# Mutating a minibinder against a Paenibacillus AsnC family regulator

The target is an AsnC family transcriptional regulator from Paenibacillus.

Target sequence: MLDSIDNHILQRLAQNSRISYTDLAKEVGLSGVAVKERIDKLVNQGIIEQFSIVVNAEKLGKKISAYLELEVEPAHLNTIVEELKANEQVAVLYEMTGACLLHVHILVEDMDQMEQFMHESIYALTGILRVENQILLKRHKNQDGLNI

Starting binder: SPQIDAANSLFADNIREFAANGFDMSALQASQTVEPKRNDAGRPIVEITHRFRYRGEESEKTVDILTDATDFSEPIRRLREAFDRFLAAAKAQ

The two are predicted to dock like this:
């Protein structure tokens, strides 16, 4: 069970994961050691899955971001999900309840890579009932995994 | 499928051409929908829609292509012509 201190720790780390244990300890009225122990426990329990960074993909040369919506035959759903999970160009994959509908977010360098991805990784799949791909304009918010 | 591949290549070409004209790409909305289905005669087709929107200009064009067609140049041309009209309209602003 998470208490109010655990929730505060999670929220502060989600805002700035470089906050020191000393500063965080001051905020919650604990020692730095006690804060570290709480964070270690959150990691061991799998509540914190990983520490990572959010990067500006465009500045790293990934100039094309796209959203795909795939409607798939139920018999092929699991195979398609496993193939997409393994694809390094797929940044986000969700299965929507009740519809055999997949939400896919991809990042590629340019339209040549986008064209190749659609050809090789999407249109080659068996069991596709409908595909919509849409070029993403802007990312207004990205807080995947934050739930405080 | 060669029909889907041709439409997919055209969609990418259209976006590359739009970018080459120096437009604000963040204001472009572009989507492609591909849906296998059957026509009224029960024959397998693929329905392909290209949509573009830029500032006040819009284009939506849908074509149906028999999945066993070897000559599908006419539906691809119709998709291309709709984009060409959209591009011309965007340039006129």
């Amino acid at each position: 069970m998470l208490d109010s201190i655990d929730n505060h720790i999670l929220q502060r780390l989600a805002q700035n994961s470089r906050i020191s244990y000393t500063d965080l300890a001051k905020e919650v009225g604990l020692s730095g050691v006690a804060v570290k122990e709480r964070i270690d426990k959150l990691v061991n329990q799998g509540i914190i899955e990983q520490f990572s960074i959010v990067v500006n993909a465009e500045k790293l040369g990934k100039k094309i971001s796209a959203y795909l919506e795939l409607e798939v035959e139920p018999a092929h759903l699991n195979t398609i999900v496993e193939e997409l999970k393994a694809n390094e160009q797929v940044a986000v994959l969700y299965e929507m309840t009740g519809a055999c509908l997949l939400h896919v977010h991809i990042l590629v360098e340019d339209m040549d890579q986008m064209e190749q991805f659609m050809h090789e990784s999407i249109y080659a799949l068996t069991g596709i009932l409908r595909v919509e791909n849409q070029i993403l304009l802007k990312r207004h918010k990205n807080q995947d995994g934050l739930n405080i | 499928s060669p029909q889907i591949d041709a439409a997919n290549s055209l969609f990418a070409d259209n976006i590359r051409e739009f970018a080459a004209n120096g437009f604000d790409m963040s204001a472009l909305q572009a989507s492609q929908t591909v849906e296998p289905k059957r026509n009224d005669a029960g024959r397998p087709i693929v329905e392909i829609t290209h949509r573009f929107r830029y500032r006040g200009e819009e284009s939506e064009k849908t074509v149906d292509i028999l999945t066993d067609a070897t000559d599908f140049s006419e539906p691809i041309r119709r998709l291309r012509e709709a984009f060409d009209r959209f591009l011309a309209a965007a340039k006129a602003q």

Every structure and binding effect described here is a computational prediction, not a measurement.

## Trial 1: D40A

Q: Which way does D40A move the predicted affinity?

A: It stays about where it is. Binder residue 40 sits in a loop and has no lasting contact with the target as either Asp or Ala. The starting design remains the reference, the best design so far.

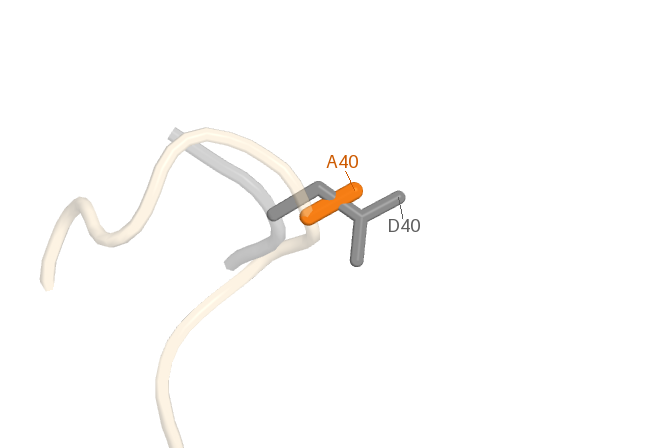
D40A with no target residue close enough to draw; close-ups show old side chains in gray, new ones in orange and target residues in blue. The close-ups each come from a single predicted structure, whose polar contacts are dashed; the text follows the consensus of the predictions, so the two can differ.

## Trial 2: D5S+S9Q+Q32R

Q: Does D5S+S9Q+Q32R make this a weaker binder in the model?

A: Yes, predicted binding is far weaker. In the reference, Asp5 and Ser9 on the binder's first helix hydrogen-bond to target His119 and Glu115, respectively. Gln32, on its first strand, bonds to target Tyr123 and pairs backbones with Asn133. The variant has no reliable placement on the target, so the loss cannot be traced to any one mutation.

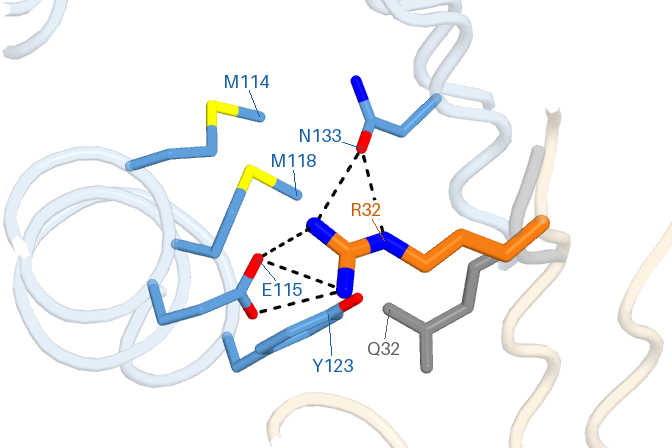
Q32R with target Met114, Glu115, Met118, Tyr123 and Asn133.

## Trial 3: I4V+N8Q+L28I

Q: Could I4V+N8Q+L28I give the binder a tighter predicted hold?

A: No, the modelled hold is looser. In the first helix, Val4 rests against target Tyr123, as Ile4 does. The longer Gln8 meets target Met118 and His119 and hydrogen-bonds to Tyr123 and Asn133, but gives up Asn8's bond to the Glu115 backbone. In a binder loop, Ile28 loses Leu28's faint touch on target Leu137. The missing backbone bond may outweigh the new contacts, though the mutations cannot be separated here.

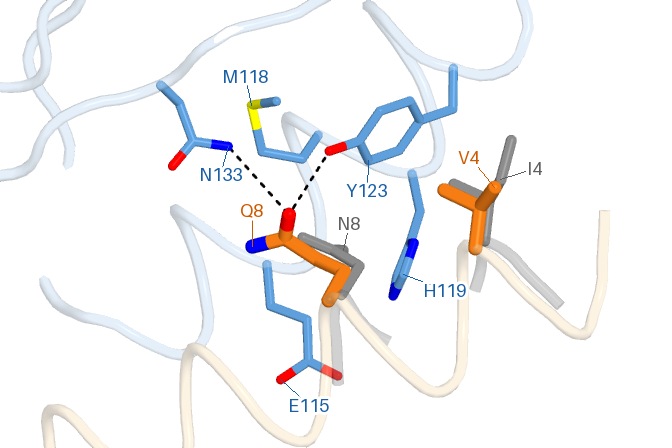
N8Q and I4V with target Glu115, Met118, His119, Tyr123 and Asn133.

## Trial 4: Q32I

Q: Is Q32I predicted to undermine what the reference does well?

A: No, it builds on it, with better predicted binding. Binder Ile32 gives up glutamine's hydrogen bond to target Tyr123, but keeps the backbone pairing with Asn133 and now packs against that residue. Isoleucine branches at its beta carbon, a shape that suits strands, so it may steady the pairing. Q32I joins the reference.

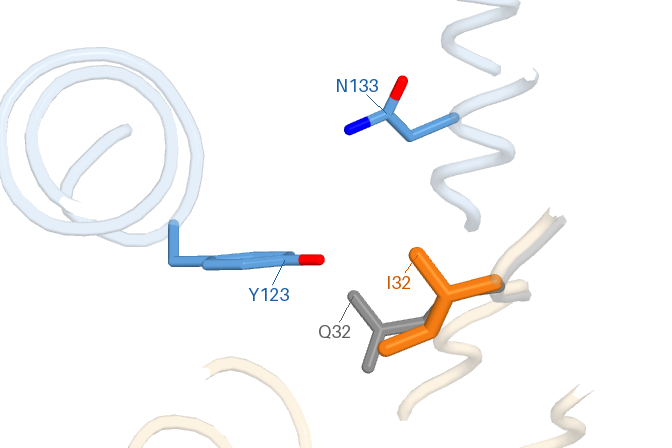
Q32I with target Tyr123 and Asn133.

## Trial 5: I4P

Q: Is the I4P variant expected to bind less well than the reference?

A: Yes, it is predicted to bind less well. Binder Pro4 still lies against target Tyr123. Elsewhere, binder Asn8 picks up target Met118, while binder Thr33 loses target Arg130. Proline's compact, rigid ring may cover the tyrosine less well or alter the start of the helix.

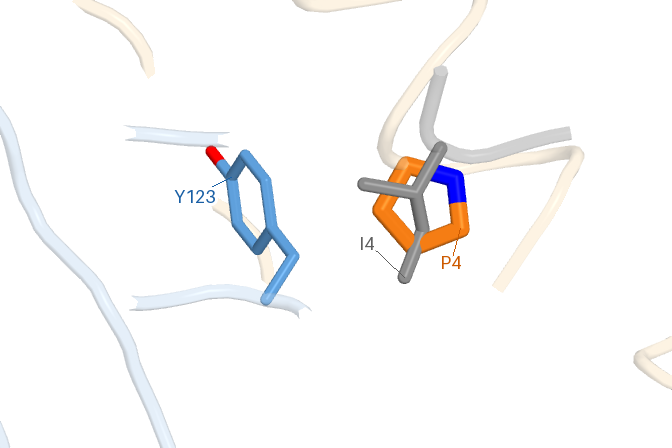
I4P with target Tyr123.

## Trial 6: N8S

Q: Does N8S favor or disfavor binding in the model?

A: It strongly disfavors predicted binding. Binder Asn8 hydrogen-bonds to the backbone of target Glu115 and leans on Tyr123, whereas Ser8 keeps no stable contact. Serine is probably too short to make that bond, and the longer glutamine in trial 3 also misses it.

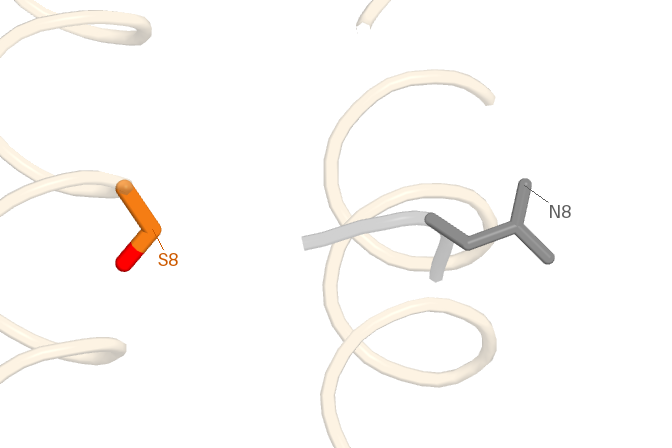
N8S, with the old binder laid onto the new pose and no target residue close enough to draw.

## Trial 7: T33V

Q: In which direction does T33V shift the computed affinity?

A: Upward. On the binder's first strand, Thr33 packs against target Arg130, and Val33 adds Glu132. Binder Met25 also gains contact with target Leu137. Swapping a hydroxyl for a methyl keeps the branched shape and probably suits the nonpolar stems of the two charged side chains. T33V is carried forward.

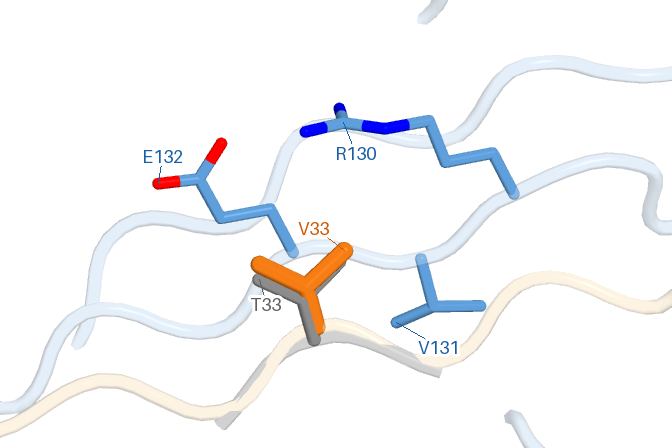
T33V with target Arg130, Val131 and Glu132.

## Trial 8: V46I

Q: Might V46I weaken predicted binding?

A: No, the prediction is about equivalent. Position 46 lies on the binder's second strand, where neither Val nor Ile engages the target consistently. The reference keeps Val46.

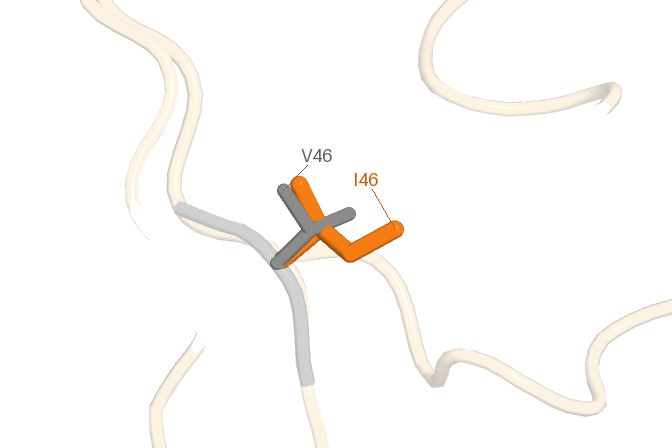
V46I with no target residue near enough to draw.

## Trial 9: L28M+A30K+S31L

Q: Could L28M+A30K+S31L tighten the modelled grip?

A: No, the predicted grip is far looser. In the reference, loop residue Leu28 has no regular target contact, while on the first strand Ala30 pairs backbones with target Ile135 and Ser31 lies against Gln134. The model cannot place the variant with confidence. Larger side chains may disturb this end of the pairing, but no single mutation is isolated.

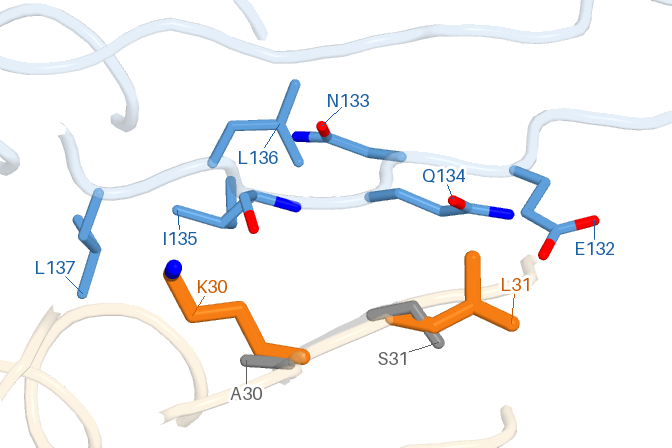
S31L and A30K laid onto the earlier design's pose, with target Glu132 through Leu137.

## Trial 10: R53G

Q: Does R53G undercut the reference in the model?

A: No, predicted binding keeps pace. Neither Arg53 nor Gly53, on the binder's second strand, holds a contact with the target. Binder Ala30 gains packing against target Ile135 without a clear benefit, and the reference is unchanged.

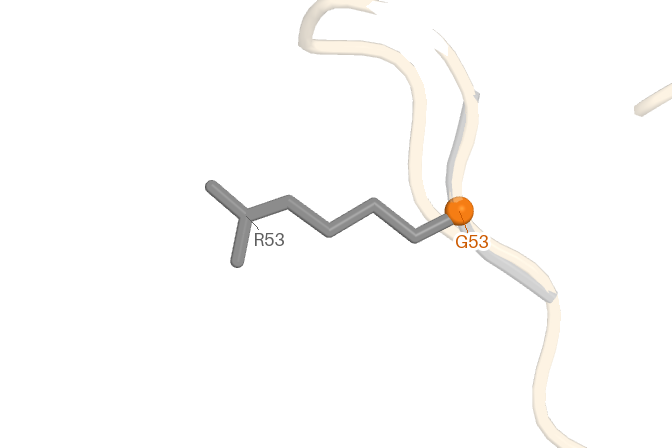
R53G with no target residue within drawing range.

## Trial 11: S9H+P36L+H50Y

Q: Is S9H+P36L+H50Y predicted to bind less well than the reference?

A: No, it is predicted to bind better. Binder His9 keeps serine's hydrogen bond to target Glu115 and adds packing there, and binder Asn8 now packs against Glu115 too. Binder Pro36 only grazes target Ile128 and Leu129, but Leu36 forms a backbone hydrogen bond with Leu129. Unlike proline, leucine has a backbone NH, which plausibly lets the strand pairing extend. Position 50, on the second strand, has no lasting target contact before or after. The credit belongs to the group, and all three enter the reference.

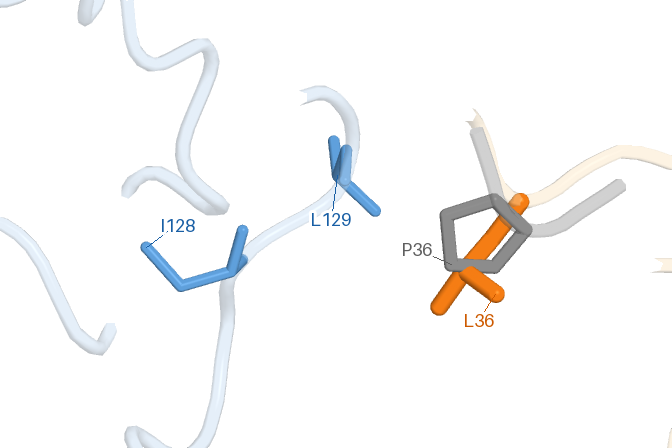
P36L with target Ile128 and Leu129.

## Trial 12: S31Q

Q: Does S31Q help or hinder predicted binding?

A: Neither, to any clear degree. Binder Ser31 rests on target Gln134, while Gln31 packs against and hydrogen-bonds to both Glu132 and Gln134. These polar bonds may merely replace bonds to water. Ser31 stays.

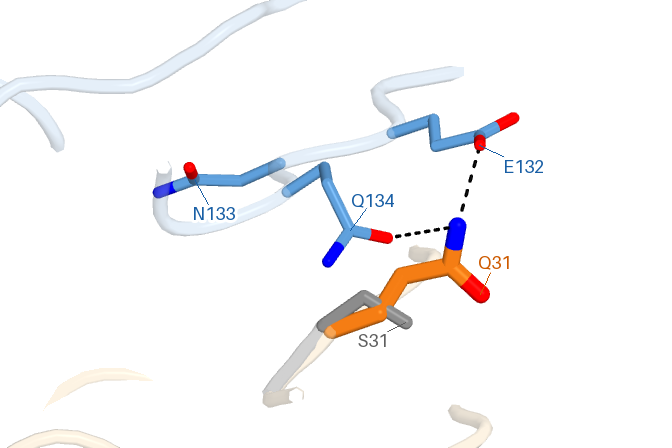
S31Q with target Glu132, Asn133 and Gln134.

## Trial 13: D5H

Q: Where does D5H take the predicted affinity?

A: Nowhere much. Like Asp5, binder His5 hydrogen-bonds to target His119, and it adds packing against that ring. The bond seems not to need a negative charge. The reference retains Asp5.

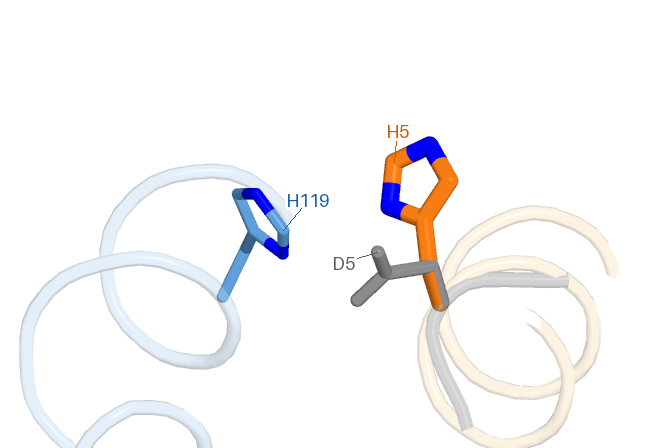
D5H with target His119.

## Trial 14: F11H+V34L+L36Q

Q: Would F11H+V34L+L36Q make a weaker binder in the model?

A: Yes, a far weaker one is predicted. In the binder's first helix, Phe11 packs against target Ile135, whereas the more polar His11 only brushes Met111. On the strand, Leu34 keeps valine's contact with target Tyr123 and its pairing with Val131. Gln36 still pairs with target Leu129 and adds a bond to the Ile128 backbone. Losing phenylalanine's nonpolar contact is a plausible cause, but either strand mutation could contribute.

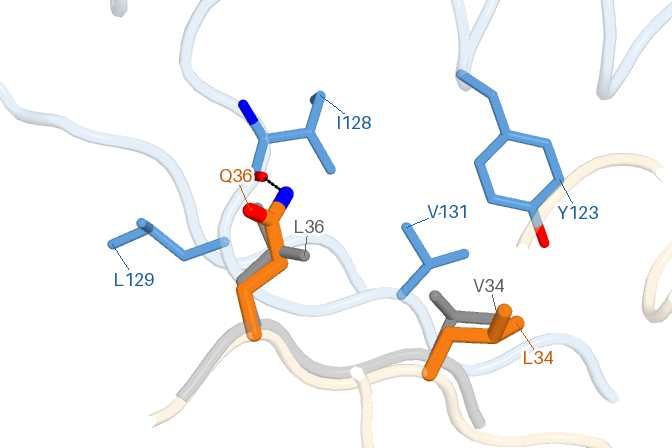
V34L and L36Q with target Tyr123, Ile128, Leu129 and Val131.

## Trial 15: V46I

Q: Could V46I give the current reference a tighter predicted hold?

A: No, the modelled hold stays similar. As in trial 8, neither side chain at binder position 46 settles against the target, and Val46 remains.

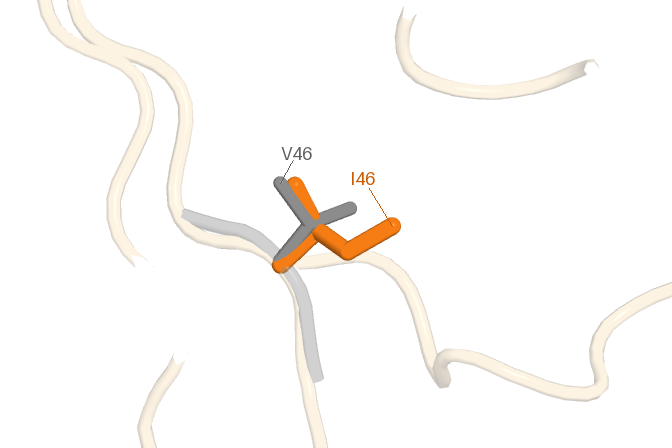
V46I with no target residue close enough to show.

## Trial 16: A30R

Q: Does A30R undermine the reference's predicted binding?

A: Yes, severely. Binder Arg30 touches target Ile135 but loses the backbone hydrogen bond that Ala30 makes with it. Binder Asn8 also stops packing against target Glu115. A long, positive side chain may pull this end of the strand out of line, which would also fit the Lys30 variant in trial 9.

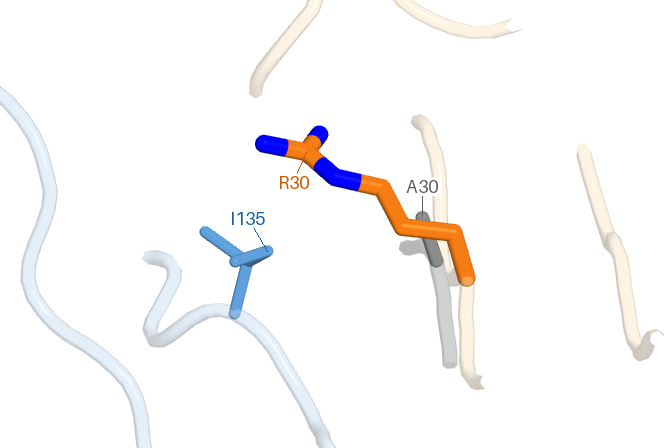
A30R with target Ile135.

## Trial 17: N8H

Q: Is the N8H variant expected to bind less well than the reference?

A: Yes, its predicted binding is weaker. Binder His8 packs against target Met118 and Tyr123 and hydrogen-bonds to the tyrosine, but lacks Asn8's bond to the Glu115 backbone. Gln, Ser and His all lose that bond in variants that fare worse, suggesting that asparagine's reach and geometry matter.

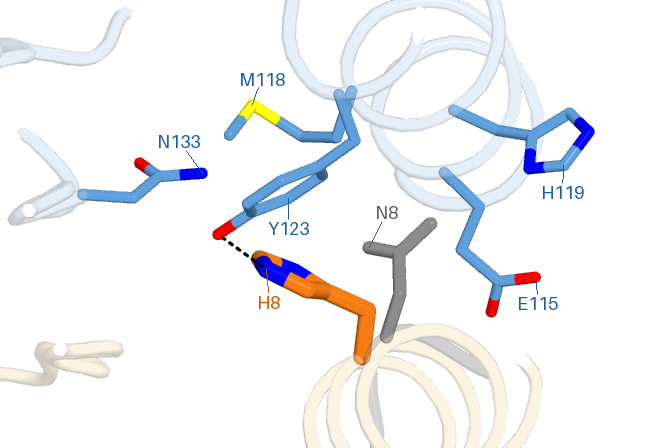
N8H with target Glu115, Met118, His119, Tyr123 and Asn133.

## What this target wants

The best design comes from trial 11 and carries S9H+Q32I+T33V+P36L+H50Y. It is predicted to bind far better than the start, with a confidently modelled interface.

Final binder: SPQIDAANHLFADNIREFAANGFDMSALQASIVVELKRNDAGRPIVEITYRFRYRGEESEKTVDILTDATDFSEPIRRLREAFDRFLAAAKAQ

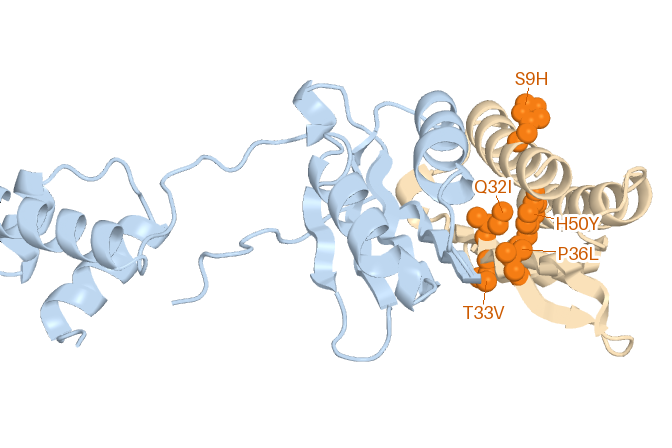
The final complex, with the target in pale blue, the binder in pale orange and side chains that differ from the start as orange spheres.

The predictions favor a binder strand, residues 30 to 36, whose backbone pairs with target Ile135, Asn133, Val131 and Leu129. Small Ala suits binder position 30, and branched, nonpolar Ile32 and Val33 each improve predicted binding. Binder Val34 covers target Tyr123. A backbone NH at binder position 36 appears useful, though Leu36 arrives with other mutations.

On the binder's first helix, the predictions favor Asn8 for the target's Glu115 backbone and Ile4 for Tyr123. Either Asp or His at binder position 5 serves target His119. The best design also sets His9 against target Glu115, nonpolar Phe11 and Ile15 against target Ile135 and Met111, and positive Arg16 against target Asp112 and Glu115.

The predictions argue against replacing binder Asn8, putting proline at position 4 or placing a long, positive side chain at 30. Extra polar contacts at binder position 31 bring no clear predicted gain, nor do the mutations at 40, 46 and 53, which lack lasting contact with the target.